Target: the TNase-like domain-containing protein from Nocardioides sp. Root190.

Target sequence: MWRLQSRDGQLIAQLIVRSVGMPWIEANVVAGPVWDEHADLLISEFEANERAIETDDWNEADRLYGKVRSVTVLLNPDGIVVPEYLLHTDGTTARWRWHDEPFD

Starting minibinder: MKNLSKEEVEEIFEELEEALKILFKSRANDKIIDKLGKKAEKLIEKLKNPENRERLKELRESFGSQGELMFKNLISN

Modelled complex:
Amino acid sequence: MWRLQSRDGQLIAQLIVRSVGMPWIEANVVAGPVWDEHADLLISEFEANERAIETDDWNEADRLYGKVRSVTVLLNPDGIVVPEYLLHTDGTTARWRWHDEPFD
Amino acid sequence: MKNLSKEEVEEIFEELEEALKILFKSRANDKIIDKLGKKAEKLIEKLKNPENRERLKELRESFGSQGELMFKNLISN
Repeated sequence: MWRLQSRDGQLIAQLIVRSVGMPWIEANVVAGPVWDEHADLLISEFEANERAIETDDWNEADRLYGKVRSVTVLLNPDGIVVPEYLLHTDGTTARWRWHDEPFD
Repeated sequence: MKNLSKEEVEEIFEELEEALKILFKSRANDKIIDKLGKKAEKLIEKLKNPENRERLKELRESFGSQGELMFKNLISN
């Protein structure tokens, strides 16, 4: 099971993988103890990303995603910190892609 | 009807490799990623005959754990 955590190690969400596609992993979200503290940011980023797909204007989505990365840590099923990821969630589902090194 | 020439196979493998580099290694926006992801799946489907299997396996392996996870359901025996 993948996990999304706050920087201080508290559980934001458990991510229960539902499907694996190219290149996205998709999961159902199970809210963790500190989900409510991070929900507004995560959902705002999701909505901005959806708007950016429609408008092709990525400035707000990129800004909000920078904030998401500053306060979250993604852990793989082995409990290892993922160095690079792009994750979007509306609180019910999530999808992400990842890399073992910083993106180029 | 669906037989590919050697040249067509080479072009598809080149196109697939370039798409996979972007999908796995770059911070492209989600619109680009979604489009390339669908394209990569279609390219893999075109290469699913037994004579391309070893080359698809090599390509999968060249992308490490991401290749192993993401290709696993797209390359069947």

All structures and binding outcomes here come from prediction, not from measurement.

## Mutant 1: position 29

The binder with N to S at position 29 is predicted to underperform the template, meaning the best design so far, here the starting sequence. Both side chains rest against target W58 from a binder loop, so the contacts leave the drop unexplained. N29 stays.

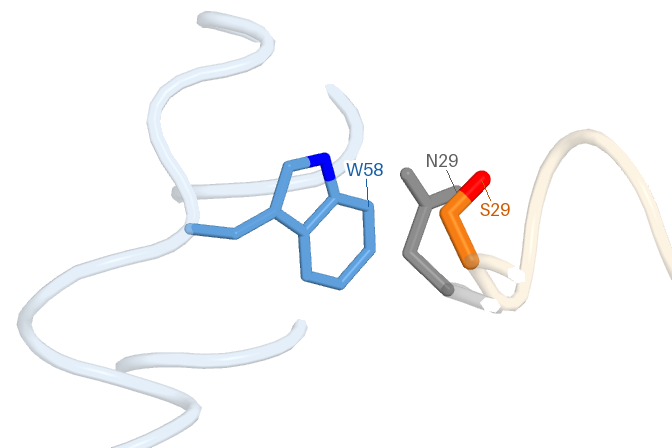
N to S at binder position 29 beside W58, with the old side chain gray, the new one orange and the target blue. In every panel, a dashed line is a polar contact in that particular model; the description keeps to bonds found in a majority of the models.

## Mutant 2: position 66

With Q to N at position 66, predicted binding surpasses the template's. In helix 4, the shorter amide still packs against target W98 and hydrogen-bonds to its backbone, but gives up target H99. Binder M70 gains target W24, and binder F71 gains target M22, suggesting that the helix settles more closely. This mutant becomes the template.

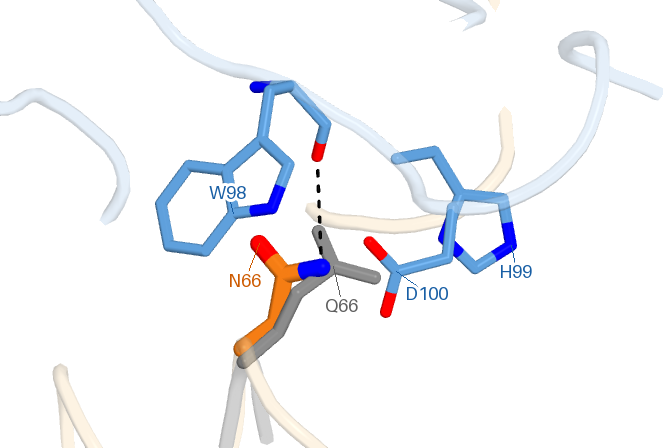
Q to N at binder position 66, with target W98, H99 and D100.

## Mutant 3: position 31

K to I at position 31 is computed to be unfavorable. The helix 2 lysine donates a hydrogen bond to the backbone of target I53. Isoleucine can only pack, against target I53 and W58, and binder F71 loses target M22. The new nonpolar contacts apparently fail to compensate, and K31 stays.

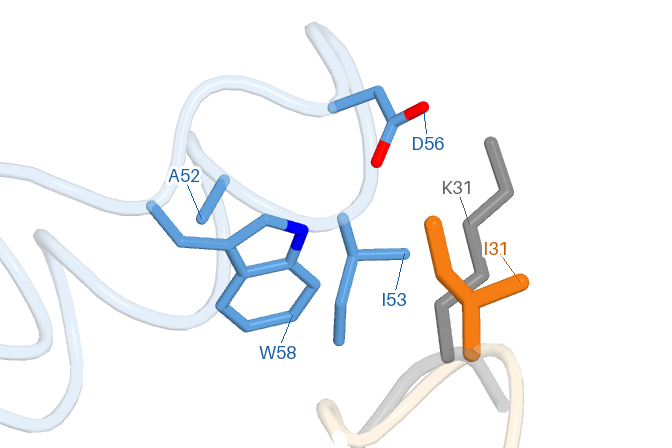
K to I at binder position 31, with target A52, I53, D56 and W58.

## Mutant 4: position 34

The predicted consequence of D to E at position 34 is weaker binding. From helix 2, aspartate hydrogen-bonds to target W24 and forms a salt bridge with target R95. Glutamate makes neither bond and only grazes W24. The charge is unchanged, so the extra methylene probably misplaces the carboxylate. D34 stays.

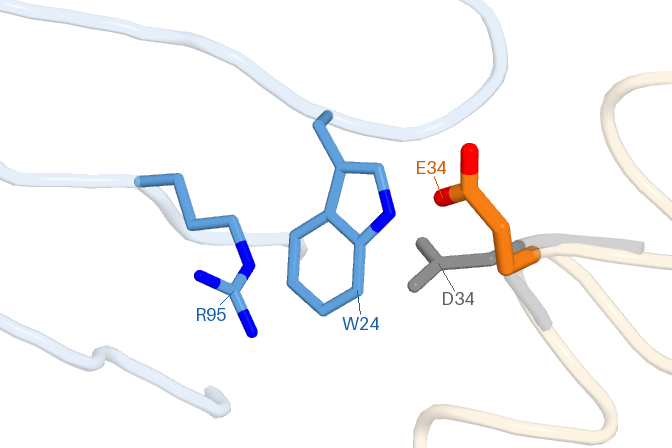
D to E at binder position 34, with target W24 and R95.

## Mutant 5: position 29

Benchmarked against the template, N to H at position 29 ranks about equally for predicted binding. Histidine preserves the loop's contact with target W58 and adds a hydrogen bond to target D62, without evident benefit. The template keeps N29.

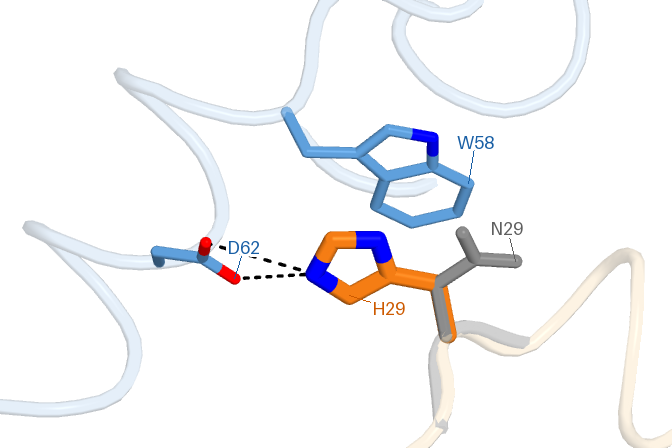
N to H at binder position 29, with target W58 and D62.

## Mutant 6: position 44

The binder with I to T at position 44 falls far short of the template in predicted binding. Isoleucine only brushes target M22, and threonine has no lasting contact with the target. So small a change hardly explains the loss. Perhaps the larger hydrophobic residue supports helix 2 within the binder's fold. I44 stays.

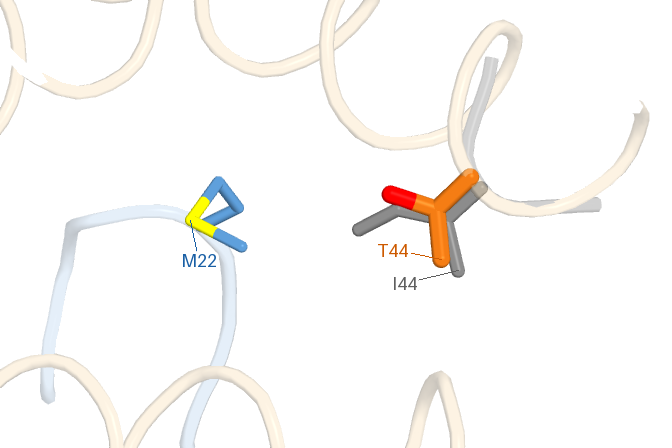
I to T at binder position 44, with target M22.

## Mutant 7: position 33

With I to H at position 33, modelled binding trails the template's by a wide margin. The helix 2 isoleucine lies against target P23, W24 and R97. Histidine adds a hydrogen bond to R97 but loses W24.

Binder R27 and D30 gain salt bridges, while binder L23, F24 and K25 each lose a contact. A polar ring seems to fit this site poorly and unsettle helix 1. I33 stays.

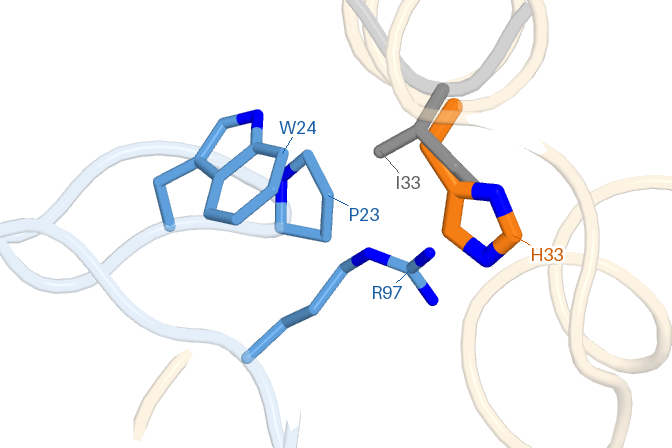
I to H at binder position 33, with target P23, W24 and R97.

## Mutant 8: position 37

G to V at position 37 is predicted to be strongly unfavorable. Glycine lets helix 2 skim past target M22. Valine reaches target P23, and binder N73 and L74 pick up contacts. However, binder D34 loses its salt bridge to target R95, and binder E41 loses both packing and a hydrogen bond at target M22. The added bulk likely props the helix away. G37 stays.

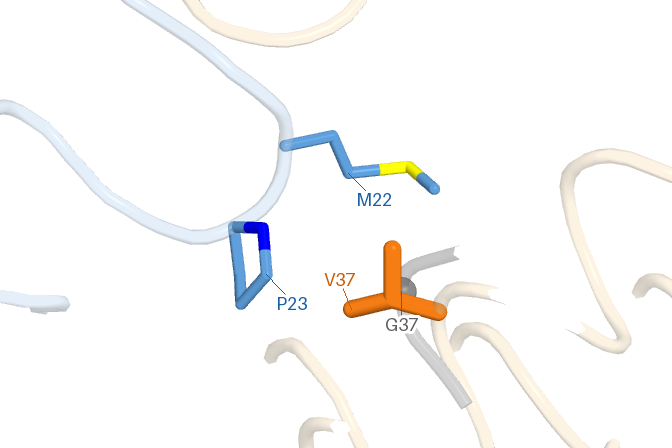
G to V at binder position 37, with target M22 and P23.

## Mutant 9: position 71

The expected consequence of F to L at position 71 is largely preserved binding. Either residue packs against target M22 from helix 4, suggesting that this contact needs no aromatic ring. The template keeps F71.

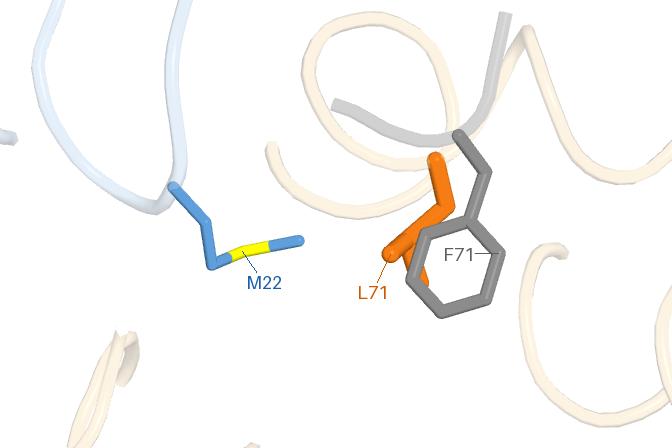
F to L at binder position 71, with target M22.

## Mutant 10: position 29

Set against the template, N to V at position 29 ranks much lower for predicted binding. Valine still meets target W58, and the backbone of binder S65 gains a hydrogen bond to target D100. Neither explains the decline, though a beta-branched residue may strain this loop. N29 stays.

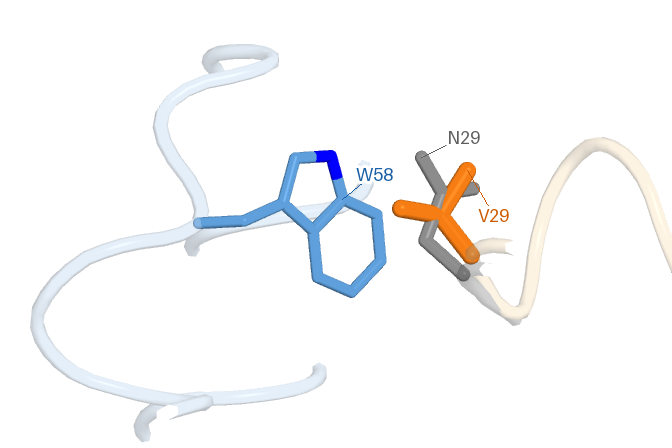
N to V at binder position 29, with target W58.

## Mutant 11: position 23

The binder with L to E at position 23 is computed to underperform the template badly. Glutamate in helix 1 retains the packing on target P23 and the backbone hydrogen bond to target R97, but loses target M22. Binder E41 also loses its hydrogen bond to the M22 backbone, and the helix 4 contacts shift. A charge is probably costly on this nonpolar patch. L23 stays.

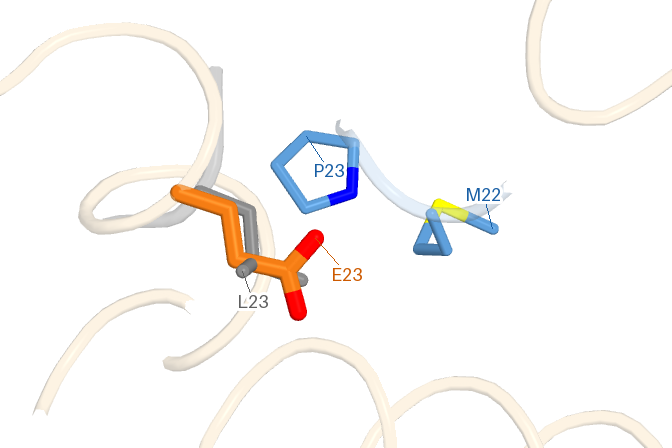
L to E at binder position 23, with target M22 and P23.

## Mutant 12: position 29

With N to R at position 29, predicted binding trails the template's. Arginine keeps target W58 and adds a salt bridge to target D62, while the backbone of binder S65 bonds to target D100. Every residue tried at 29 touches W58, so the differences may reflect loop shape more than contacts. N29 stays.

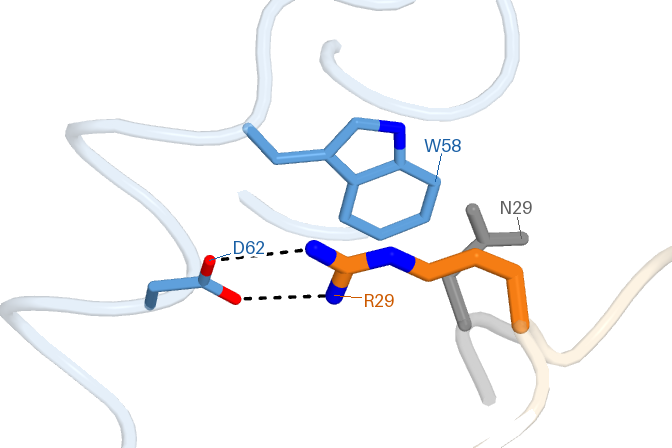
N to R at binder position 29, with target W58 and D62.

## Mutant 13: position 65

S to F at position 65 is modelled as unfavorable. The helix 4 serine hydrogen-bonds to target D100, whereas phenylalanine finds no stable partner. Binder L69 also loses target W98, and binder M70 loses target W24. Replacing the hydroxyl with a bulky ring appears to loosen the helix's hold. S65 stays.

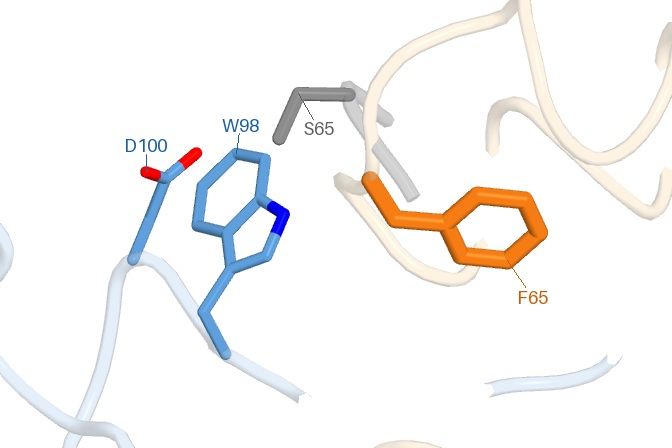
S to F at binder position 65, with target W98 and D100.

## Mutant 14: position 69

The predicted consequence of L to V at position 69 is stronger binding. Like leucine, valine packs against target I25 and W98, and the backbone of binder S65 gains a hydrogen bond to target D100. The smaller residue may seat helix 4 better. That bond also appears in weaker mutants, however, so it is unlikely to be the whole explanation. This mutant becomes the template.

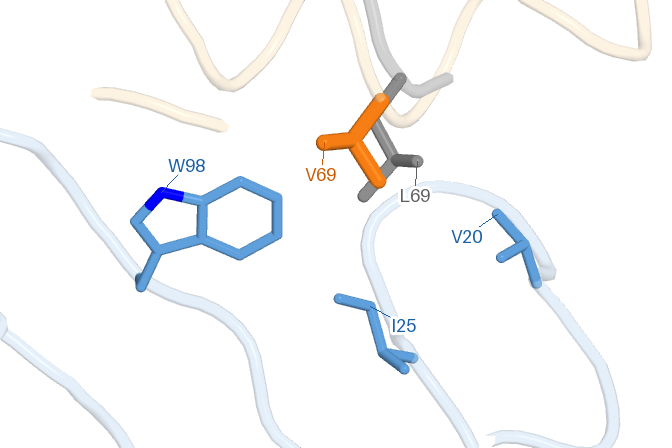
L to V at binder position 69, with target V20, I25 and W98.

## Mutant 15: position 70

Compared with the template, M to Q at position 70 ranks far lower for predicted binding. From helix 4, methionine spans target V20, M22, P23, W24 and W98. Glutamine packs against target V20, P23 and I25, and hydrogen-bonds to W98 and the backbones of G21 and P23.

Despite some new packing elsewhere, binder F24 loses its backbone bond to target H99, and binder S65 loses bonds to target W98 and D100. Polar bonds seem a poor trade for filling this hydrophobic site. M70 stays.

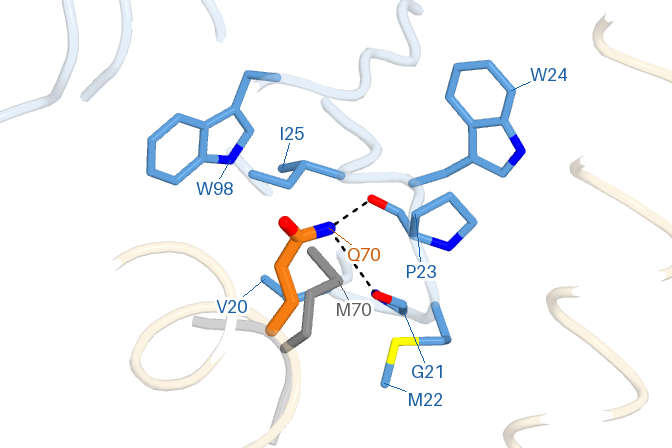
M to Q at binder position 70, with target V20, G21, M22, P23, W24, I25 and W98.

## Mutant 16: position 69

The binder with V to F at position 69 is expected to underperform the template. Phenylalanine keeps target I25 and W98 and reaches target W2 and V20, while binder K31 gains target W58. Yet binder S65 loses its hydrogen bond to W98 and its backbone bond to target D100. As with leucine, extra bulk may hinder the seating of helix 4. V69 stays.

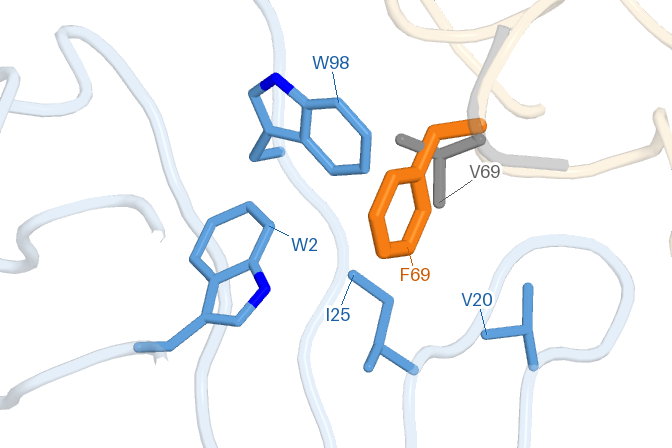
V to F at binder position 69, with target W2, V20, I25 and W98.

## What the predictions favor

The best design carries Q to N at position 66 and L to V at position 69, and is predicted to outbind the starting sequence. Its modelled interface is confident, and there binder N66 does hydrogen-bond to target H99.

Final sequence: MKNLSKEEVEEIFEELEEALKILFKSRANDKIIDKLGKKAEKLIEKLKNPENRERLKELRESFGSNGEVMFKNLISN

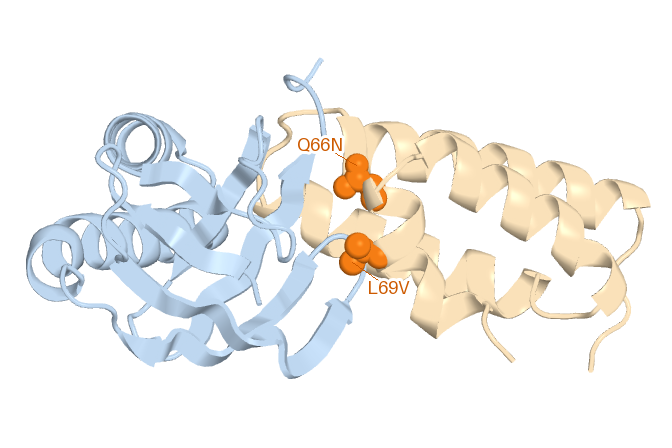
The final complex, with the target pale blue, the binder pale orange and the substituted side chains as orange spheres.

The predictions favor hydrophobic cover over target V20 to I25 and W98, supplied by binder L23, I33 and M70, with compact valine at 69 and phenylalanine or leucine at 71. They also favor isoleucine at 44, possibly for the fold, and glycine at 37, where the binder passes close to target M22.

Around this patch, they prefer well-placed polar groups: binder D34 for target W24 and R95, K31 for the target I53 backbone, and S65 and N66 for target W98 to D100. Asparagine or histidine suits binder position 29. Binder L20, F24 to A28, D30 and E41 also carry the modelled interface, but are untested by substitution.

The changes to avoid are polar side chains at binder positions 23, 33, 44 and 70, added bulk at 37, 65 and 69, a longer acid at 34, isoleucine at 31, and serine, valine or arginine at 29. An extra hydrogen bond or salt bridge does not by itself improve predicted binding, particularly when it displaces hydrophobic packing.